# Design review: a minibinder for ribonuclease P protein component 2

The target was ribonuclease P protein component 2 from Ferroglobus, a subunit of the enzyme that trims the 5′ ends of precursor tRNAs.

Target sequence: MRSYERLTSSFKGKKRYIALEFIGDREISREEIYEKLKEQLLELYGEFGYADFRIIQFRDNKGIISVKLRDLEKTKNAITLISDVNGTKVVPVILGVSGTIRSCRRKYLGGD

Starting binder, 69 residues: MFEKAFEKIKKLLKEGKRDEIVSELRSVLREGGDEFAERLVSKLLLEAYLKGDDELFDAINKAFKKVLQ

Here is the predicted structure of the unmutated complex.
């Protein structure tokens, strides 16, 4: 009984890291991406538009978003459909997804 | 494959066949899965953006939104 709940909780808590880039004519801030992604999720999914995501890093229109595994696909779909941010037309590009921040940086952001 | 789906959707877009674009994107999502469909749509959007073709861009975006809703 307790081990089933622990296993279920552990599975539900699993995270993925989305590396992404926004192609556009200006630098988009971390705050703008956060608010736009929230808005896009709600526009696309309505009452099911909640996703547990966080901006890990975002600079020079590239970054990493942390998201719960169960919310991965709807979050990727919402990102893909973002077409403008505060009047600036943009094209989102998902560079890849990984299971750790370190792997995400190395594979998709050129490492450090 | 990817190139066939990409060229088919570009042809439908050129012909203004909106219902067929939605139908084809649904088929791509169903048969190729989420990641395949996302990559295809992203490439179509990027190409339209680089061409400065706002009407084409909006048509692709609207079609995929309709598929996902």
């Amino acid at each position: 009984m307790r081990s089933y709940e622990r296993l279920t909780s552990s599975f539900k808590g699993k995270k993925r890291y989305i590396a992404l880039e926004f192609i556009g004519d200006r630098e988009i801030s971390r705050e703008e991406i956060y608010e736009k992604l929230k808005e896009q999720l709600l526009e696309l999914y309505g009452e099911f538009g909640y996703a547990d995501f966080r901006i890990i890093q975002f600079r020079d229109n590239k970054g990493i978003i942390s998201v719960k595994l169960r919310d991965l696909e709807k979050t990727k779909n919402a990102i893909t459909l973002i077409s403008d941010v505060n009047g600036t037309k943009v094209v989102p590009v998902i560079l890849g997804v990984s299971g750790t921040i370190r792997s995400c940086r190395r594979k998709y952001l050129g490492g450090d | 494959m990817f190139e066939k789906a990409f060229e088919k959707i570009k042809k439908l877009l050129k012909e203004g066949k909106r219902d067929e674009i939605v139908s084809e994107l649904r088929s791509v999502l169903r048969e190729g899965g989420d990641e395949f469909a996302e990559r295809l749509v992203s490439k179509l959007l990027l190409e339209a953006y680089l061409k400065g073709d706002d009407e084409l861009f909006d048509a692709i975006n609207k079609a995929f939104k309709k598929v996902l809703q």

The site on the target had a helical side, including E43, L44, N77, T80 and L81, and a strand side, including I23, V91, V93 and I94, with D25, S83 and K89 in adjoining loops. The binder faced it with helices 3 and 4.

All structures were computed, and each outcome came from comparing predicted interfaces, with nothing measured. Every trial made substitutions in the best binder so far, called the working design.

## Around target K89 and L81

In trial 1, the Y49→D variant was predicted to bind far less tightly than the starting design. Y49, in binder helix 3, had rested against target K89 and V91, and with aspartate the binder could not be placed reliably. An acid might seem a good partner for lysine, but the ring's broad contact with valine and the lysine's carbon chain probably mattered more.

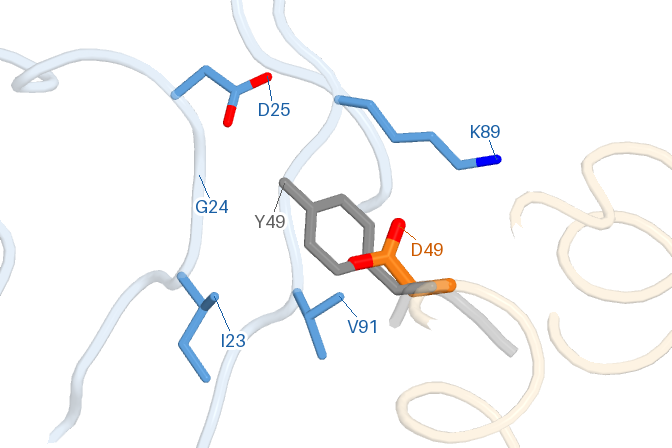
Y49→D overlaid on the earlier pose near target I23, D25, K89 and V91, with the old side chain gray, the new one orange and target residues blue. Here and below, any dashes link polar atoms that lie close in one sampled model; the text counts only contacts that most of the models share.

Trial 2 combined Y49→Q with K65→N, and predicted binding worsened sharply. Besides removing the ring, it replaced a helix 4 lysine that formed a salt bridge with target E43 and touched L81. No dependable binding mode emerged. Given trial 1, losing the tyrosine may have been enough.

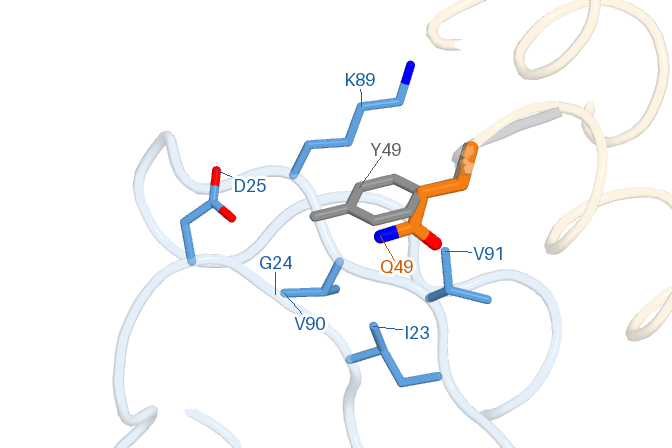
Y49→Q overlaid on the earlier pose near target I23, D25, K89 and V91.

Carrying D58→G and K65→I, the binder of trial 3 underperformed the working design in predicted binding. I65 traded the salt bridge for nonpolar contact with target L44 while keeping L81, and G58 lost a marginal contact with target K89. Target T80 gained a hydrogen bond from binder E38 but lost touch with binder F64. Glycine may have loosened helix 4, although neither substitution was tested alone.

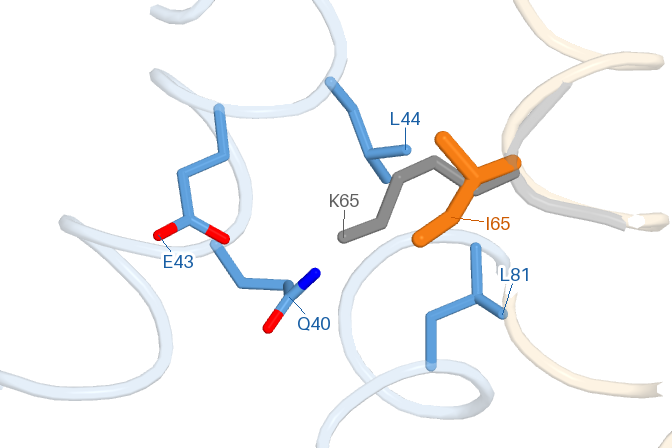
K65→I beside target Q40, E43, L44 and L81.

When D54→G was assessed in trial 4, the variant was expected to bind about as strongly as the working design. The helix 4 aspartate's salt bridge to target K89 gave way to a glancing contact, suggesting that this charge pair contributed little. The starting design was retained.

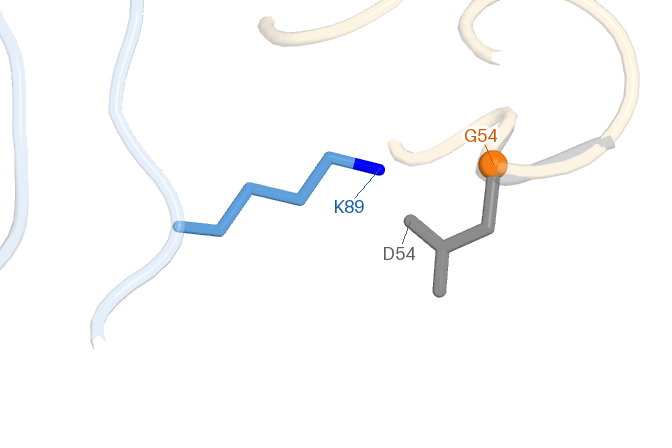
D54→G beside target K89.

In trial 5, the F64→Y variant was predicted to bind more tightly and became the working design. Both rings lay against target T80 and L81 from helix 4, while elsewhere binder D34 lost contact with target E73. Tyrosine adds a polar hydroxyl to the same aromatic surface, but no new hydrogen bond appeared, and the contacts did not clearly explain the gain.

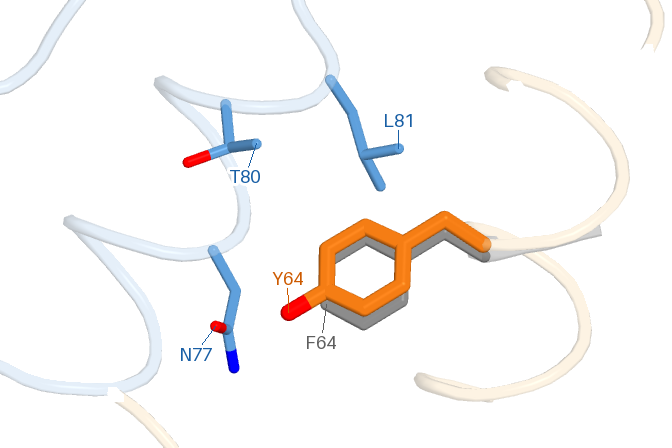
F64→Y beside target N77, T80 and L81.

## The middle of the site and its neighbors

Trial 6 paired S42→L with N61→L, and modelled binding fell steeply. S42 in helix 3 had only grazed target T80, V91 and P92, whereas N61 in helix 4 had hydrogen-bonded to the backbone of target L81. The variant had no trustworthy placement. Leucine's side chain cannot make that bond, and extra bulk at position 42 may also have crowded the interface.

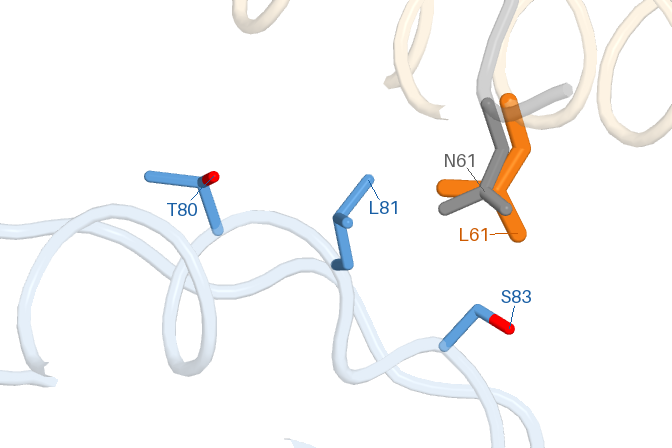
N61→L beside target T80, L81 and S83.

With R39→N and D54→F, the binder of trial 7 roughly matched the working design in predicted binding. Position 39 made no consistent target contact either way. F54 leaned on target K89 in place of the salt bridge, and binder F57 gained contact with target V91. The charge at position 54 again appeared dispensable, and neither substitution was kept.

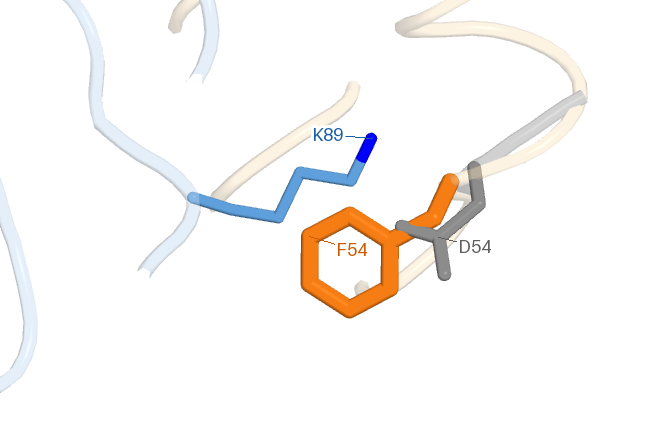
D54→F beside target K89.

Assessed in trial 8, the variant with L46→V and N61→Y was computed to bind less strongly. V46 in helix 3 still met target I23 and V91, and Y61 retained a bond to the target L81 backbone while pressing against L81 and S83. Binder Y49 and F57 gained contacts too, but binder D58 lost the salt bridge it had by then formed with target K89, and binder Y64 left target L81. The large ring may have displaced its neighbors, or valine may have filled its space less well.

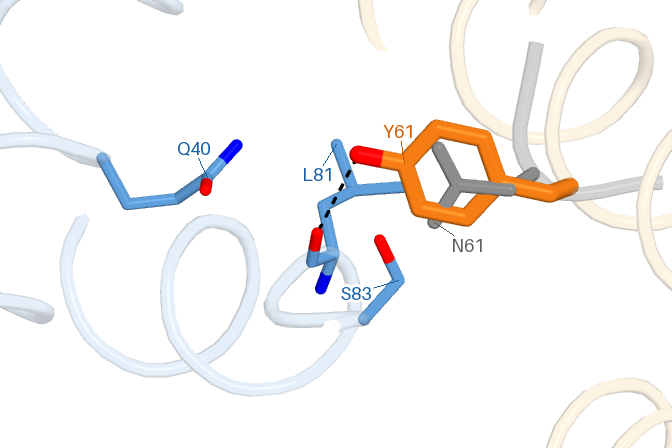
N61→Y beside target Q40, L81 and S83.

In trial 9, the variant with N61→A and L68→I was predicted to bind far less tightly. Alanine gave up the backbone hydrogen bond, while I68, near the end of helix 4, kept leucine's contacts with target N77 and L81. Among other shifts, binder Y49 lost a hydrogen bond to target D25, and binder D58 its bridge to target K89. The missing asparagine was a plausible cause, though isoleucine's branching could also have disturbed the helix.

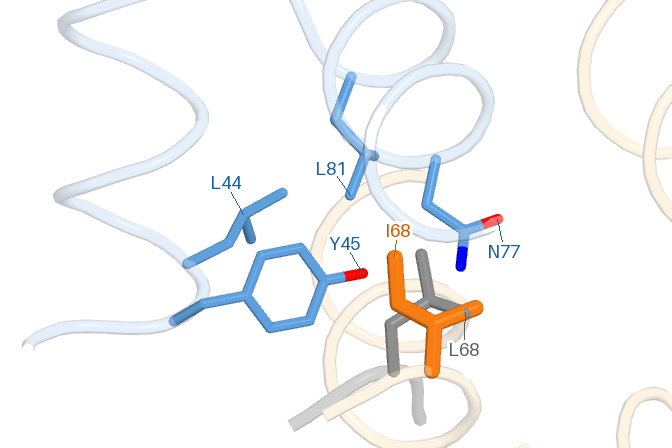
L68→I beside target L44, Y45, N77 and L81.

## Helix 3 along the target's strands

Trial 10 introduced S42→T and L46→I, and predicted binding improved. T42 settled against target V93, and I46 shifted from target V91 to V93 while keeping I23. Binder Y49, F57 and D34 gained contact with target I23, V91 and E73, respectively. The compact, branched side chains apparently fitted the nonpolar strand surface well as a pair, and both joined Y64 in the working design.

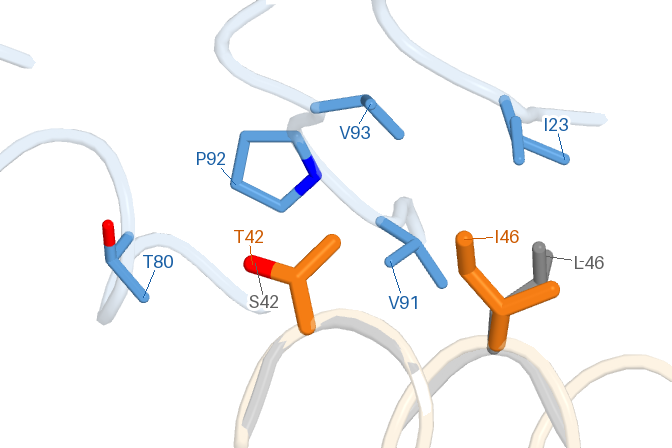
L46→I and S42→T beside target I23, T80, V91, P92 and V93.

Carrying E38→K, the binder of trial 11 was about level with the working design in modelled binding. Glutamate had formed a salt bridge with target K76 and touched I94, whereas lysine lay along target K76 and N77 and hydrogen-bonded to N77. One set of contacts seemingly compensated for the other, and E38 stayed.

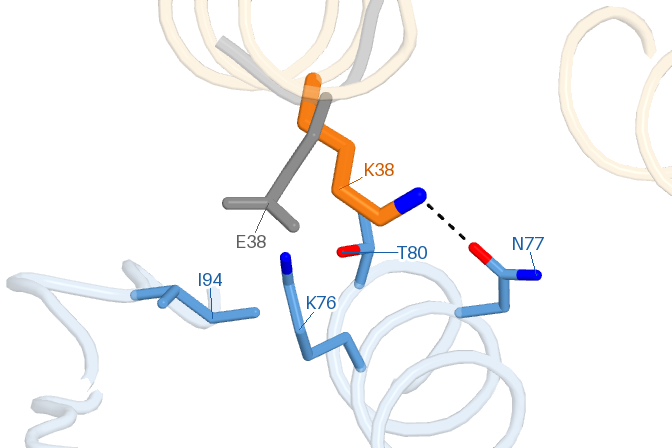
E38→K beside target K76, N77, T80 and I94.

For L45→K in trial 12, binding was expected to be about as strong as before. Leucine had only brushed target T80 and V91, while lysine hydrogen-bonded to the backbone of target T80 and I82. The cost of stripping water from a charged group may have offset those bonds. The substitution was not adopted.

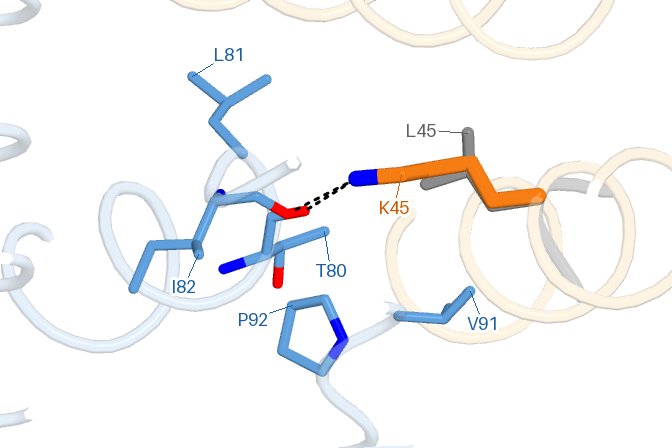
L45→K beside target T80, L81, I82, V91 and P92.

## The target's helical side

In trial 13, the K65→F variant was predicted to bind about as tightly as the working design, which stayed unchanged. Phenylalanine gave up the salt bridge but covered target E43, L44 and L81, while binder Q69 lost contact with target L44. Nonpolar contact seemed able to stand in for the charge pair.

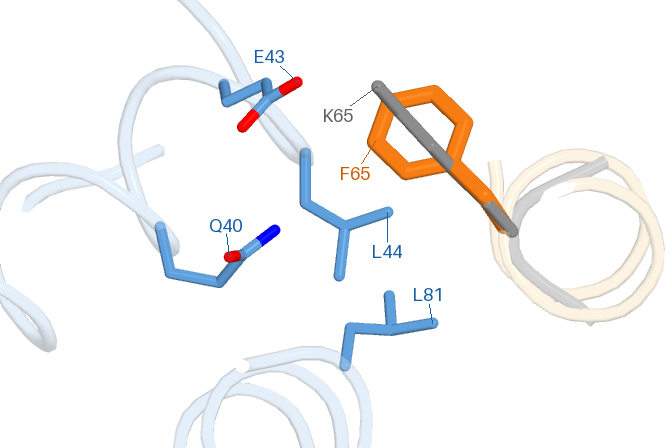
K65→F beside target Q40, E43, L44 and L81.

Trial 14 made the substitution V41→N, and computed binding worsened. Either helix 3 side chain only skimmed target T80, but that threonine lost contact with binder Y64 and gained it with binder E38. Valine may have supported the packing of the binder's own helices, a role that polar asparagine would fill poorly.

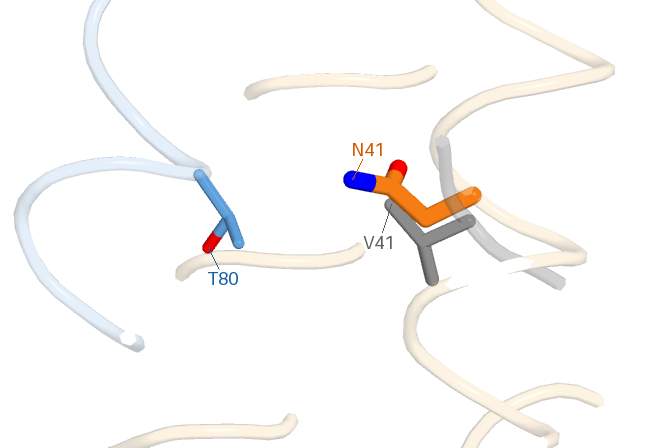
V41→N beside target T80.

With V41→L and L68→S, the binder of trial 15 fell far short of the working design in predicted binding. L68 had nestled against target N77 and L81, and the variant's position on the target became uncertain. Small, polar serine probably could not replace that surface, though a larger residue at position 41 may have contributed.

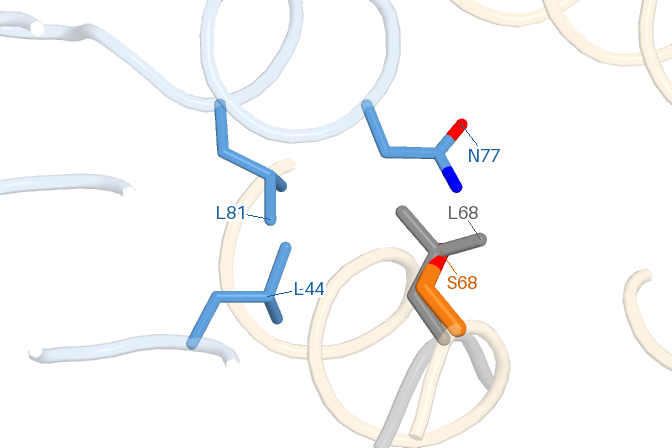
L68→S overlaid on the earlier pose near target L44, N77 and L81.

When K65→R was assessed in trial 16, the variant was modelled to bind about as strongly and was not kept. Arginine still touched target L81 but lost the bridge to E43 despite its positive charge, further suggesting that this bridge was optional.

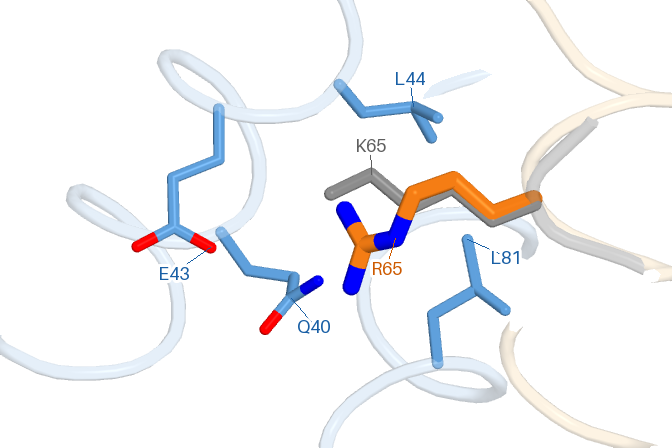
K65→R beside target Q40, E43, L44 and L81.

## Helix 3 from target E73 to I23

In trial 17, the variant with D34→E and I46→L was predicted to bind about as tightly, leaving the working design in place. E34, like aspartate, sat against the similarly charged target E73. The restored leucine kept target I23 and returned from V93 to V91. This hinted that T42 mattered more than I46 in trial 10, but the accompanying substitution prevented a clean attribution.

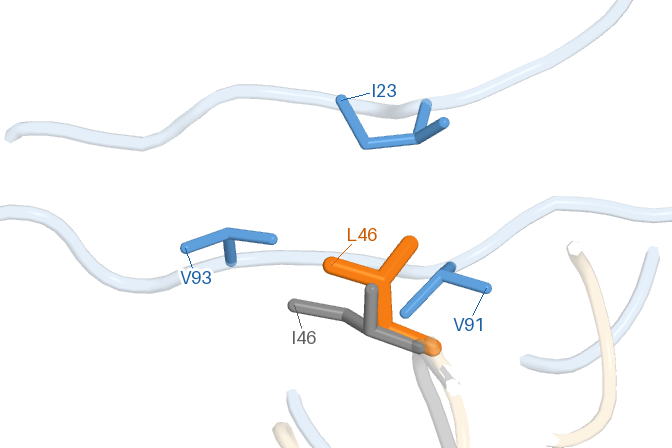
I46→L beside target I23, V91 and V93.

Trial 18 tested Y49→S, and predicted binding dropped greatly. The tyrosine had covered target I23, K89 and V91 and hydrogen-bonded to D25, and no reliable arrangement was found with serine. A hydroxyl evidently was not enough without the ring's reach and surface.

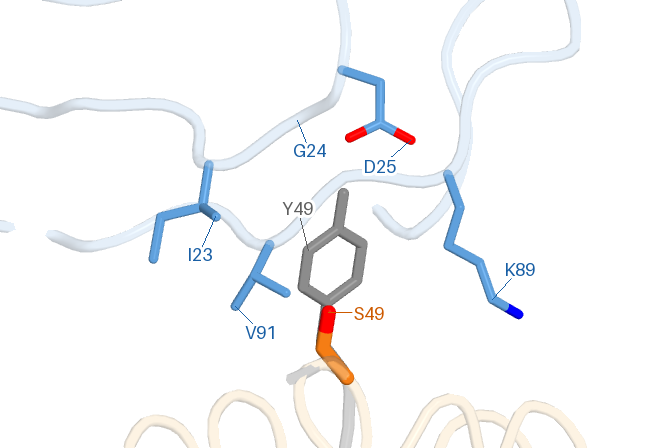
Y49→S overlaid on the earlier pose near target I23, D25, K89 and V91.

## The interface as a whole

The best design was that of trial 10, carrying S42→T, L46→I and F64→Y. It was predicted to bind far better than the start, with a confidently modelled interface.

Final sequence: MFEKAFEKIKKLLKEGKRDEIVSELRSVLREGGDEFAERLVTKLLIEAYLKGDDELFDAINKAYKKVLQ

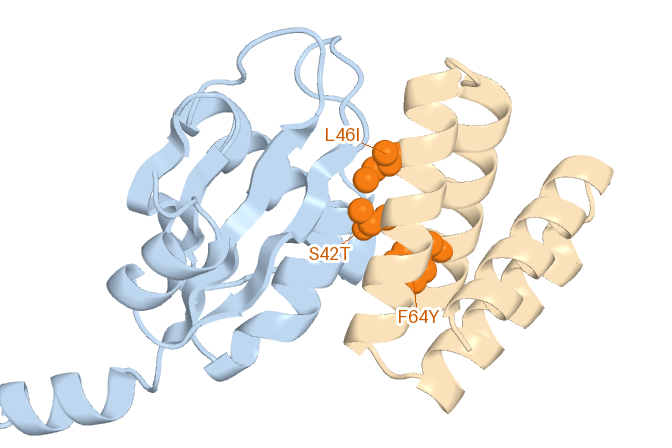
The final complex, with the target pale blue, the binder pale orange and the side chains that differ from the start as orange spheres.

On the strand side, the predictions favored tyrosine at binder position 49, spanning target I23, K89 and V91 and bonding to D25. They also favored threonine at 42 against target V93, with isoleucine or leucine at 46. Binder F57 covered target S83, K89 and V91 but was never varied.

On the helical side, they preferred tyrosine to phenylalanine at binder position 64, over target T80 and L81, and nonpolar valine to asparagine at 41. They also supported keeping binder N61 for its backbone hydrogen bond and L68 for its packing, although both were changed only in paired substitutions. Binder positions 34, 38, 39, 45, 54 and 65 each tolerated some change without clear benefit, and the salt bridges from 38, 54 and 65 appeared replaceable.

The predictions argued most clearly against small or polar replacements for the ring at 49 and against asparagine at 41. With less certainty, they disfavored leucine at 42, valine at 46 and glycine at 58.